Antibody replacements at the interface with a metal-sulfur cluster assembly factor

The target was the metal-sulfur cluster assembly factor from Actinomycetota: MTVVDQDDIREAMKQVDDPELGINVVDLGLLYEVRVDEGTGKVDLDMTLTSMGCPLTDQIIADVRKFVEPLDGVTAVDVNWVWDPPWGPDKMTDDGKLMMKVMGYG

Starting antibody Fv, with VH and VL each numbered sequentially: VH: EVQLVQSGAEVKKPGSSVKVSCKASGGTISNYAISWVRQAPGQGLEWMGAIIPFVDKTNYAQKFQGRVTITADESTSTAYMELSSLRSEDTAVYYCARLTFITDYFDYWGQGTLVTVSS VL: NFMLTQPHSVSESPGKTVTISCTRSSGSSVGYYIQWYQQRPGSAPTTVIYEDTKRLSGVPDRFSGSIDSSSNSASLTISGLKTEDEADYYCQSYDYFSEVDIFGGGTKLTVL

The predicted pose of the binder on its target:
């Protein structure tokens, strides 16, 4: 059985955008934790949002499944929404901060 | 070594305009945001606005919207701030300051330009 | 937009420790980076602290920054005060959504 690398999961997650901001969830700092059950290939993702009222969580989950489930060694992927710690701009990567500054948010 | 060199002090009449320049020597402005911050005598720092030259994007503080215009000339590595309809309360030292896209702090400040508005 | 509130002035004796607060008027300061600038009379500001706690290269380690989420505030602490520390100090934050820079009102530090 192939054991999926956490780095491959994080790389795949860069294809998942926040639909309101158009920036990927990794660069926005919305992916808090990746857990892989090596015995089963089940992936659990602890994720948050820039605000708790986001109406588009189903779209994010669909994109997570689209890009993570095809990875070798992955049998299932679940998104667990977490709110502690609350998200802030300090969670963004350098690329996320750049995208926020140059793309504008309106 | 990068320096931000600003144009010299100006004395202006109410109702006129002033245009202050800020030249980056030893570097470029193309990969940076350039902000303008003013300080009235005995007062604190007041952010006026900024430009990101390589995408030609400007943002202005609401207080100055309609009176301030910030521009850049990448070929000369120079930013400009023009403030119109001057009033006596616009008497201040005007600073330019440079921000990299990655950090949230101003890494270089110009020396300041005193603009005095009097009749 | 939010406001950053600082005390108007603080004073302390050489060799002692002073703390300057910076309180956000609305929302949480958690995750919104705070910068600190020093401005000596007649000079442009210079950066002392960025990203809440990081000292700029060349800034003495007696300068430190901290945040306190319970009071929605950031603090600049200066230990071992020297007379050359007498200056105005400003906190600043950037709002990524409204794309504006916000400065505190400034704090005059007197070293007596």
């Amino acid at each position: 059985m192939t054991v999926v690398d956490q780095d491959d999961i994080r790389e795949a997650m860069k294809q998942v955008d926040d639909p309101e901001l158009g920036i990927n969830v990794v660069d926005l700092g919305l992916l808090y934790e990746v857990r892989v059950d090596e015995g089963t290939g089940k992936v659990d993702l602890d994720m948050t949002l820039t605000s708790m009222g986001c109406p588009l969580t189903d779209q994010i989950i669909a994109d997570v499944r689209k890009f993570v489930e095809p990875l070798d060694g992955v049998t299932a992927v679940d998104v667990n929404w977490v709110w502690d710690p609350p998200w802030g701009p300090d969670k963004m990567t350098d690329d996320g901060k750049l995208m926020m500054k140059v793309m504008g948010y309106g | 070594e990068v320096q931000l060199v600003q144009s010299g002090a100006e004395v202006k009449k109410p109702g006129s305009s002033v245009k202050v320049s800020c030249k980056a020597s030893g570097g470029t402005i193309s990969n940076y945001a350039i902000s303008w911050v003013r300080q009235a005598p005995g007062q604190g720092l007041e952010w006026m606005g900024a430009i990101i030259p390589f995408v030609d994007k400007t943002n202005y503080a609401q207080k100055f919207q309609g009176r301030v215009t910030i521009t850049a000339d990448e070929s000369t590595s120079t930013a400009y701030m023009e403030l119109s309809s001057l009033r006596s309360e616009d008497t201040a030292v005007y600073y330019c300051a440079r921000l990299t896209f990655i950090t949230d702090y101003f890494d270089y400040w110009g020396q300041g330009t005193l603009v005095t508005v009097s009749s | 937009n939010f406001m950053l509130t600082q005390p108007h002035s603080v004073s302390e004796s050489p060799g002692k420790t002073v703390t300057i607060s910076c309180t956000r008027s609305s929302g949480s300061s958690v995750g919104y980076y705070i910068q600190w600038y020093q401005q000596r009379p007649g000079s442009a500001p210079t950066t002392v602290i960025y990203e809440d706690t990081k000292r700029l290269s060349g800034v003495p380690d007696r300068f430190s920054g901290s945040i306190d989420s319970s009071s929605n505030s950031a603090s600049l602490t200066i230990s071992g005060l020297k007379t050359e520390d007498e200056a105005d100090y400003y906190c600043q934050s950037y709002d990524y959504f409204s794309e504006v820079d916000i400065f505190g009102g400034g704090t005059k530090l007197t070293v007596l």

All structures and effects on binding described here were predicted by a model, not measured in a laboratory.

1. The replacement VL Y96D, in CDR-L3 of the starting design, sent computed binding sharply down. The tyrosine had rested against target P89, M92, K97, M100 and K101, whereas the aspartate mutant could not be placed reliably on the target. A short, charged side chain was probably a poor substitute for a broad ring among proline, methionines and the hydrocarbon stems of lysines. The starting design remained the running best.

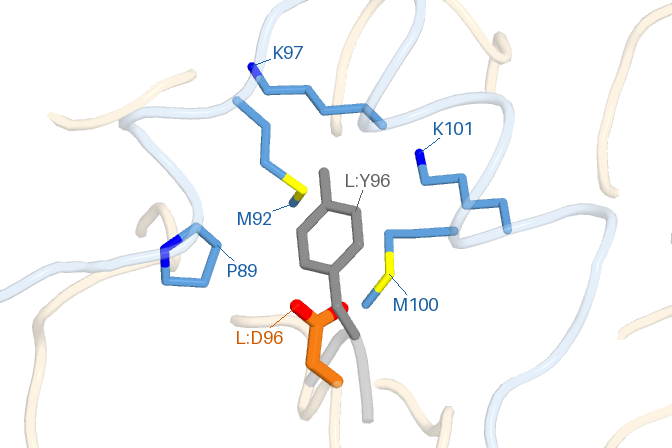
VL Y96D overlaid on the earlier pose, with the old side chain gray, the new one orange, and target P89, M92, K97, M100 and K101 blue. Here and below, any dashes link polar atoms that lie close in one sampled model; the text goes by what most predictions agree on, which may be fewer bonds.

2. With VL Y32F, in CDR-L1, the modelled interface deteriorated. The tyrosine had lain against target P89, and although phenylalanine kept the ring, no dependable binding arrangement emerged. The hydroxyl therefore seemed to matter, for a reason that the proline contact did not reveal.

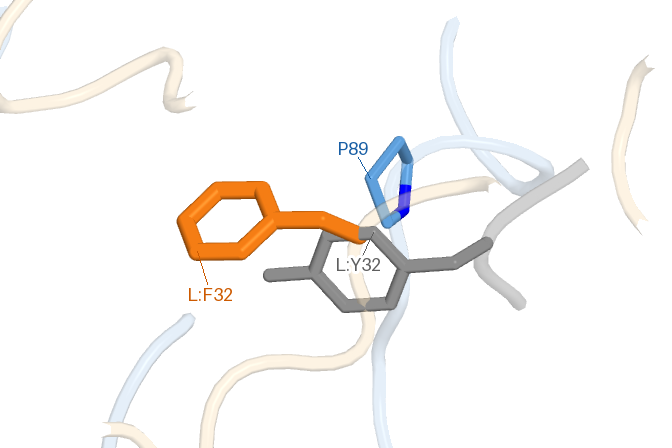
VL Y32F beside target P89.

3. VH K57I, in CDR-H2, was predicted to diminish binding greatly. The lysine had donated a hydrogen bond to the backbone of target K101, and the mutant's position on the target was uncertain. Isoleucine's shorter reach and lack of a side-chain donor offered a plausible explanation.

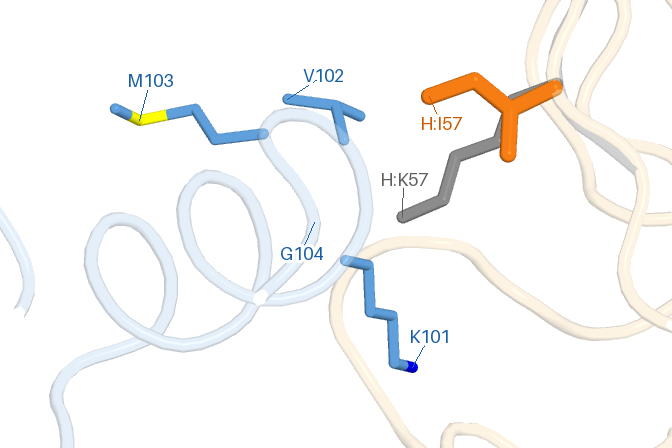
VH K57I overlaid on the earlier pose, with target K101, V102, M103 and G104.

4. This mutant combined VH F101Y in CDR-H3 with VL F97Y in CDR-L3, and computed binding went down steeply. VH F101 had touched target L98, while VL F97 had met target W87 and M100. With the tyrosines, the model found no convincing complex. Burying a hydroxyl at either nonpolar patch may have been costly, but the two effects could not be separated.

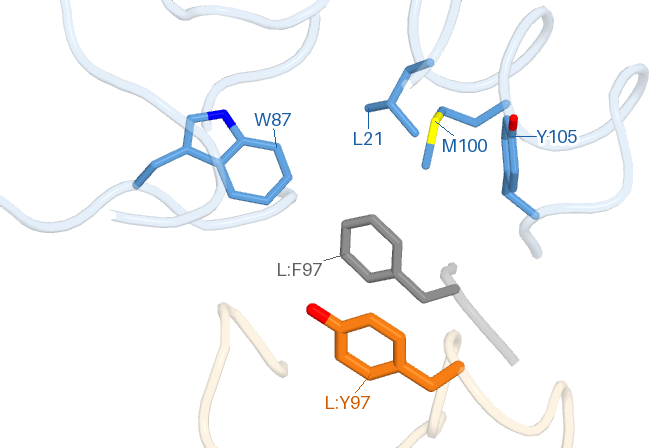
VL F97Y with target L21, W87, M100 and Y105.

5. VL G31A, in CDR-L1, made the modelled interface deteriorate. The glycine had formed a main-chain hydrogen bond with the backbone of target D90, and adding a methyl group left the docking in doubt. That close approach may have depended on glycine's small size or its unusual freedom of backbone angles.

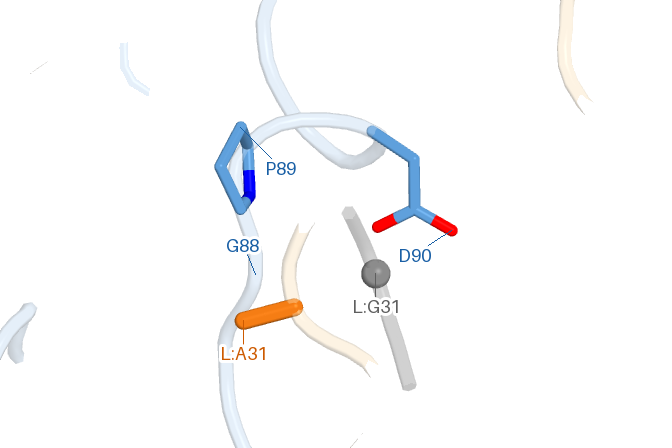
VL G31A overlaid on the earlier pose, near target G88, P89 and D90.

6. After VH I52Q, in CDR-H2, computed binding went far down. The isoleucine had only grazed target K101, yet the glutamine mutant had no trustworthy placement. So marginal a contact did not explain the loss; perhaps the nonpolar side chain had supported the shape of its own loop.

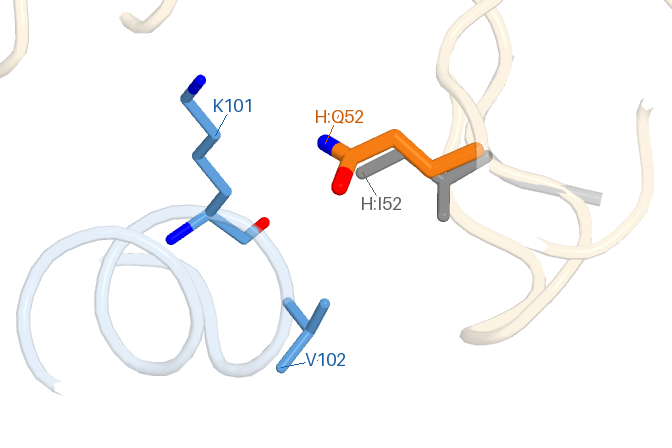
VH I52Q overlaid on the earlier pose, with target K101 and V102.

7. Pairing VH I102R in CDR-H3 with VL Y33K in CDR-L1 left computed binding about level. Where the isoleucine had brushed target D94 and K97, arginine formed a salt bridge with D94. The lysine barely reached target D90, against which the tyrosine had packed, and VL E99 gained a hydrogen bond to the backbone of target Y105. Gains and losses may have cancelled, and neither replacement was kept.

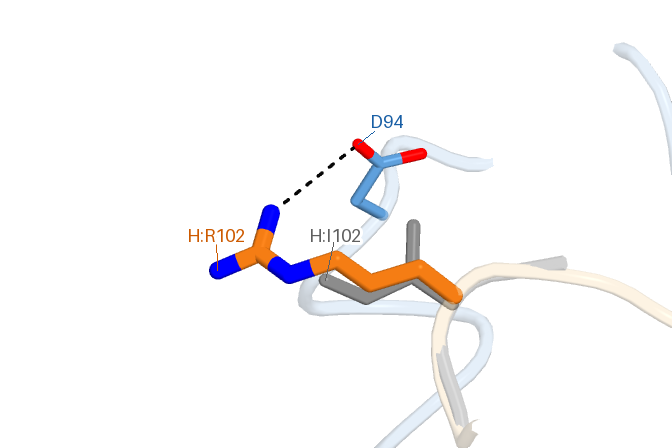
VH I102R beside target D94.

8. VL V30G in CDR-L1 and VL Y96I in CDR-L3 together were predicted to diminish binding severely. The valine had made only glancing contact with target G88, while the tyrosine had covered target P89, M92, K97, M100 and K101. No reliable complex was obtained. Loss of the ring was a likely cause, in keeping with mutant 1, although a more flexible CDR-L1 could also have contributed.

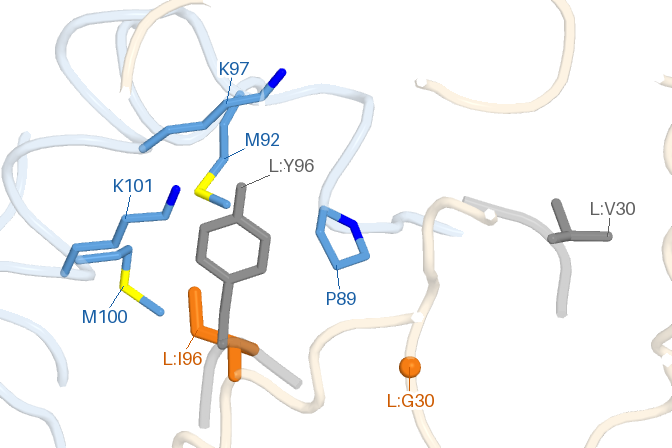
VL Y96I and V30G overlaid on the earlier pose, with target P89, M92, K97, M100 and K101.

9. When VH F101T was combined with VL G31L, the modelled interface deteriorated badly. The original residues had supplied packing against target L98 and the backbone hydrogen bond to target D90, respectively, and the mutant lacked a well-defined orientation. Threonine may have offered too little nonpolar surface, or leucine may have disturbed CDR-L1; the pair did not distinguish these possibilities.

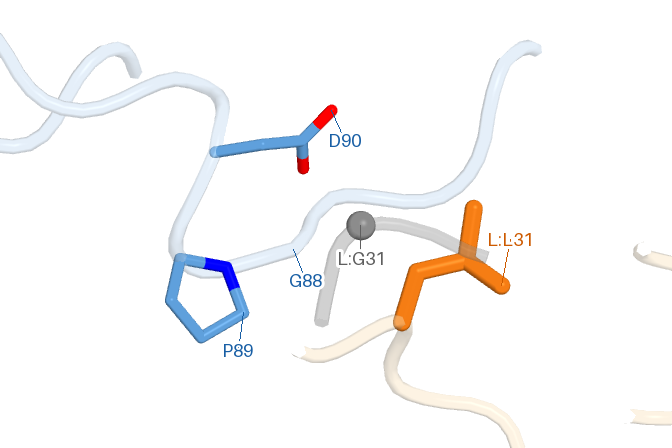
VL G31L near target G88, P89 and D90.

10. VH I102T with VL Y33K was predicted to boost binding, and this mutant became the running best. Threonine settled against target D94, which isoleucine had only skimmed, while lysine again made scant contact with target D90. Because mutant 7 carried the same lysine, the comparison favored threonine over arginine at VH 102. A compact polar group may have suited the aspartate's surroundings, but the lysine's own effect remained unresolved.

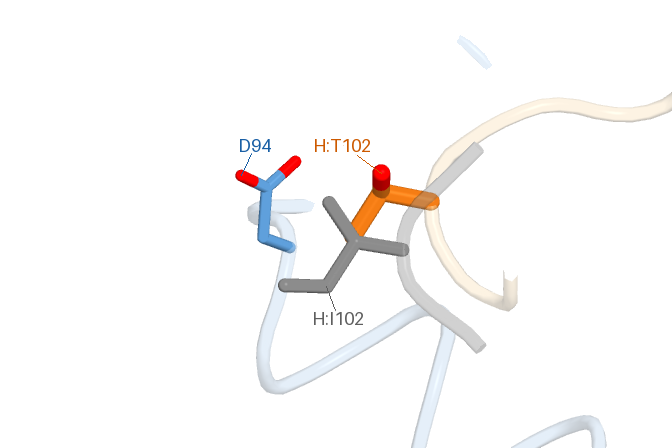
VH I102T beside target D94.

11. VH L99S, in CDR-H3, left computed binding essentially unchanged. The leucine's faint contact with target K101 disappeared, and serine found no lasting partner on the target. Elsewhere, VH I52 and VH K57 came to rest against target V102, suggesting a redistribution of contacts without net benefit. The running best stayed as it was.

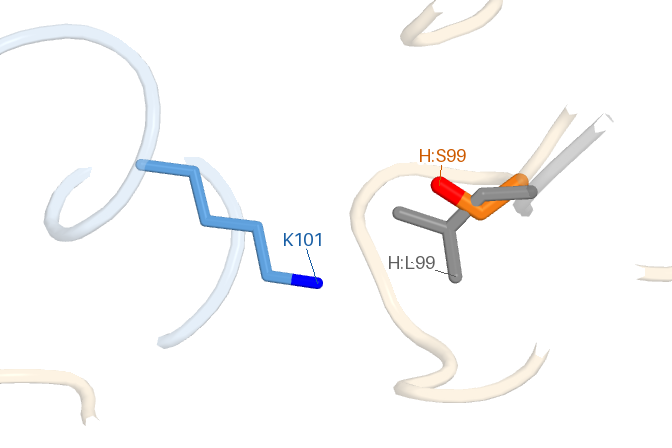
VH L99S near target K101.

12. With VL G31Y, computed binding went down drastically. Glycine's backbone hydrogen bond to target D90 had persisted in the running best, but the tyrosine mutant could not be docked with any certainty. A bulky ring was presumably hard to accommodate where the two main chains met.

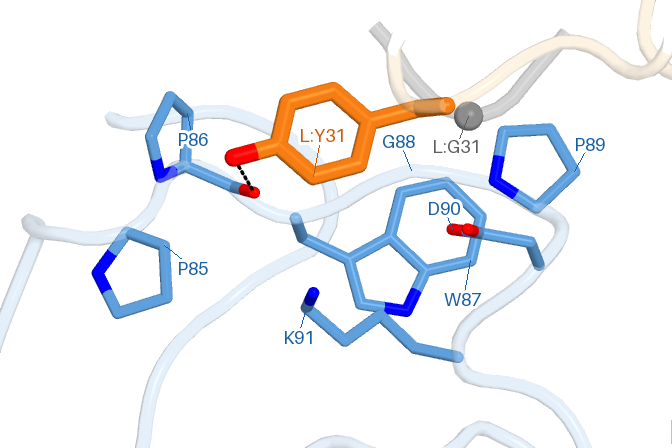
VL G31Y alongside the target stretch from P85 to K91.

13. VL G31S was predicted to diminish binding by a wide margin. The backbone pairing with target D90 again gave way to an ill-defined complex. Since small serine fared poorly just as large tyrosine had, bulk alone was an insufficient explanation, and a loop conformation particular to glycine seemed more likely.

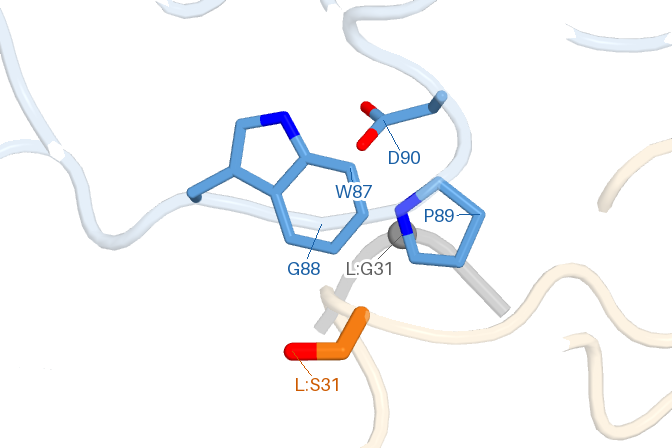
VL G31S with target W87, G88, P89 and D90.

14. VH L101 was introduced by the replacement VH F101L, together with the reversion VL K33Y, and the modelled interface improved. Phenylalanine had by then both packed against target L98 and made a backbone hydrogen bond to target K101; leucine packed against both residues. A backbone bond to target K101 now came from VH T100, the restored tyrosine leaned on target D90, and VH F54 regained contact with target V102. A more adaptable aliphatic group, the returned ring, or both could have been responsible. Both replacements entered the running best.

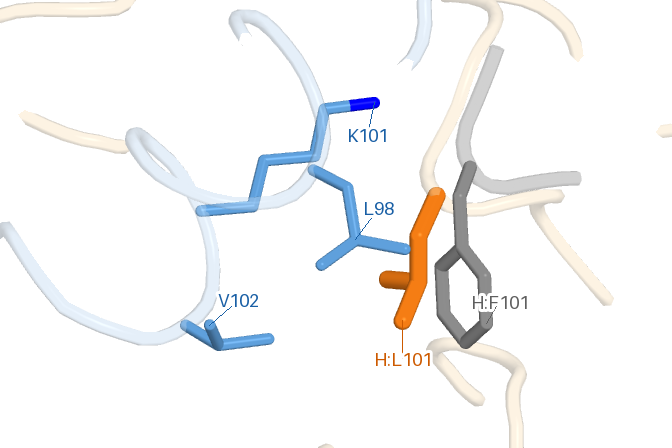
VH F101L with target L98, K101 and V102.

15. VH L99S was tried again in this new background, and computed binding went up. As before, leucine had scarcely met target K101 and serine made no consistent target contact; the backbone bond from VH T100 to target K101 was also lost. These contacts did not account for the gain. The contrast with mutant 11 suggested that the effect depended on the residues at VH 101 or VL 33, possibly through the shape of CDR-H3. The serine was carried forward.

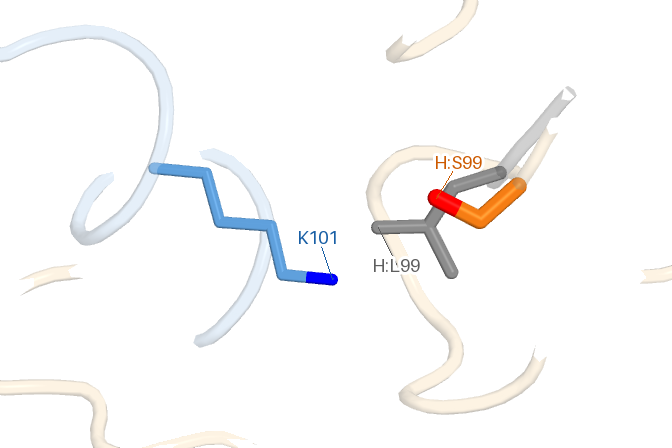
VH L99S shown with target K101.

16. VH T102R caused the modelled interface to deteriorate. Arginine preserved threonine's packing against target D94, reached target L98 and formed a salt bridge with target D95, so the contacts alone did not explain the result. Immobilizing and desolvating a long, charged side chain may have cost more than it returned. As in the comparison of mutants 7 and 10, threonine was preferred, and it stayed.

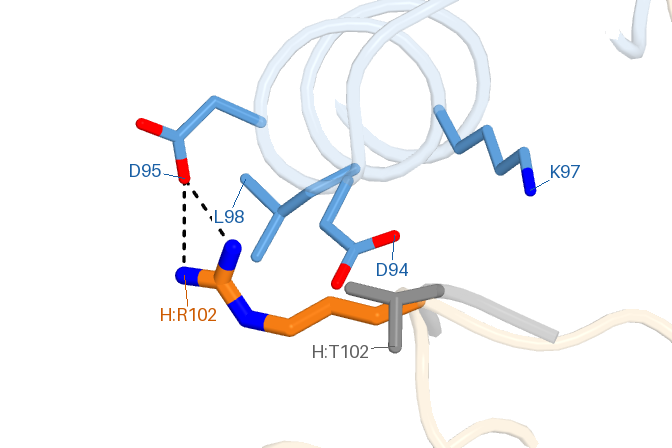
VH T102R with target D94, D95, K97 and L98.

17. VL E99Q, in CDR-L3, was predicted to boost binding and joined the running best. Glutamate had lain against target G104, whereas glutamine hydrogen-bonded to the backbone of target M100, K101 and M103. The neutral amide probably suited this helix end because it could donate to backbone carbonyls, as a carboxylate could not. VH T100 recovered its backbone bond to target K101, while VH F54 lost contact with target V102 and VH K57 gave up its bond to the target K101 backbone.

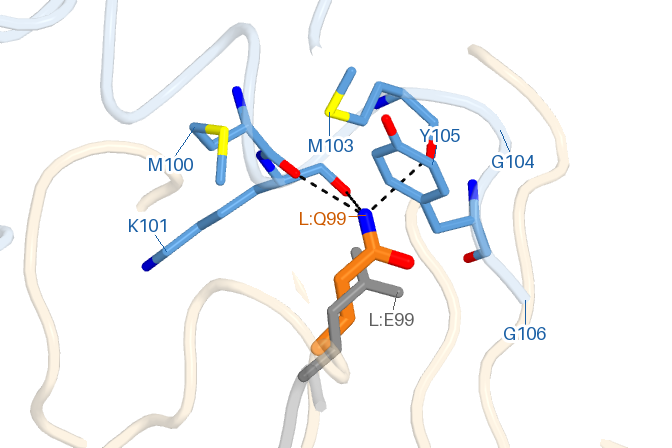
VL E99Q with target M100, K101, M103, G104, Y105 and G106.

18. Following VL G31K, computed binding went down. The backbone hydrogen bond moved from target D90 to target W87, the lysine formed a salt bridge with D90, and VL V30 also came against target W87. These additions apparently failed to make up for disturbing the arrangement that glycine allowed, and the replacement was not retained.

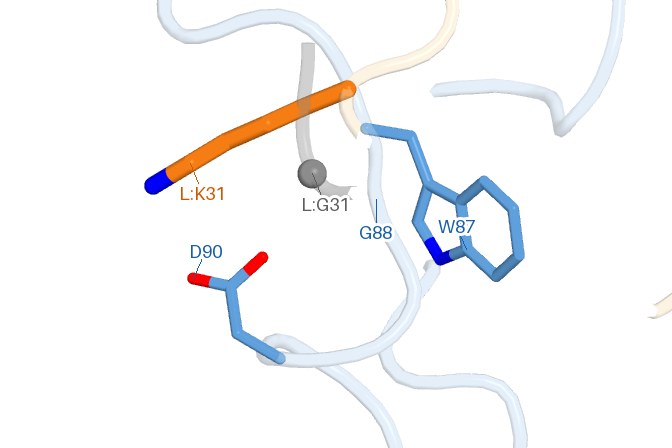
VL G31K with target W87, G88 and D90, the earlier binder overlaid on the new pose.

The best design overall was mutant 17, which carried VH L99S, VH F101L, VH I102T and VL E99Q. Its computed binding was far above that of the start, and its interface was predicted with confidence.

Final sequence: VH: EVQLVQSGAEVKKPGSSVKVSCKASGGTISNYAISWVRQAPGQGLEWMGAIIPFVDKTNYAQKFQGRVTITADESTSTAYMELSSLRSEDTAVYYCARSTLTTDYFDYWGQGTLVTVSS VL: NFMLTQPHSVSESPGKTVTISCTRSSGSSVGYYIQWYQQRPGSAPTTVIYEDTKRLSGVPDRFSGSIDSSSNSASLTISGLKTEDEADYYCQSYDYFSQVDIFGGGTKLTVL

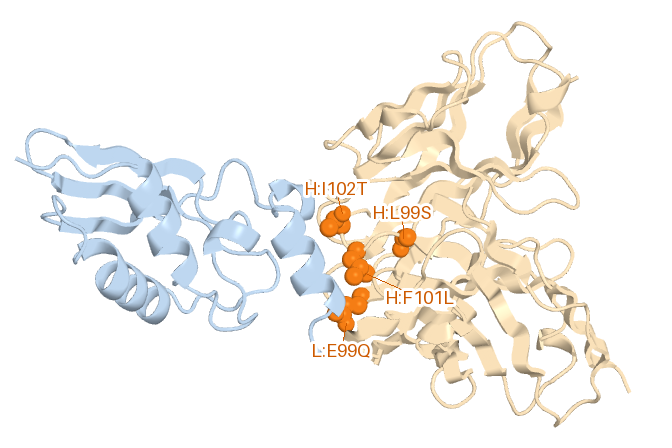
The whole final complex, with the target pale blue, the binder pale orange and the side chains that differ from the start as orange spheres.

The predictions favored a binder that presented aromatic VL side chains to the target's loop and helical surfaces. VL Y96 covered target P89, M92, K97, M100 and K101, and VL F97 met target L21, T50, W87 and M100. VL Y32 and Y33 lay against target P89 and D90, respectively, beside a glycine at VL 31 whose backbone paired with that of D90.

Target K101 was the hub of the modelled interface, packed by VL Y94, VL Y96 and VH I52 and hydrogen-bonded by the backbones of VH T100 and T103. Next to it, target V102 was covered by VH I52, V55 and K57. Around this core, the preferred combination was a neutral amide at VL 99 for the target backbone, a nonpolar side chain at VH 101 for target L98, and a compact polar one at VH 102 for target D94. Serine at VH 99 was favored only once VH L101 and VL Y33 were both present.

The predictions disfavored every side chain tried at VL 31, loss of the ring at VL 96 or the hydroxyl at VL 32, glutamine at VH 52, isoleucine at VH 57, and tyrosines placed together at VH 101 and VL 97. None of the mutants that added a salt bridge to target D90, D94 or D95 raised computed binding, suggesting that this surface rewarded close packing and backbone hydrogen bonds more than additional charge pairs.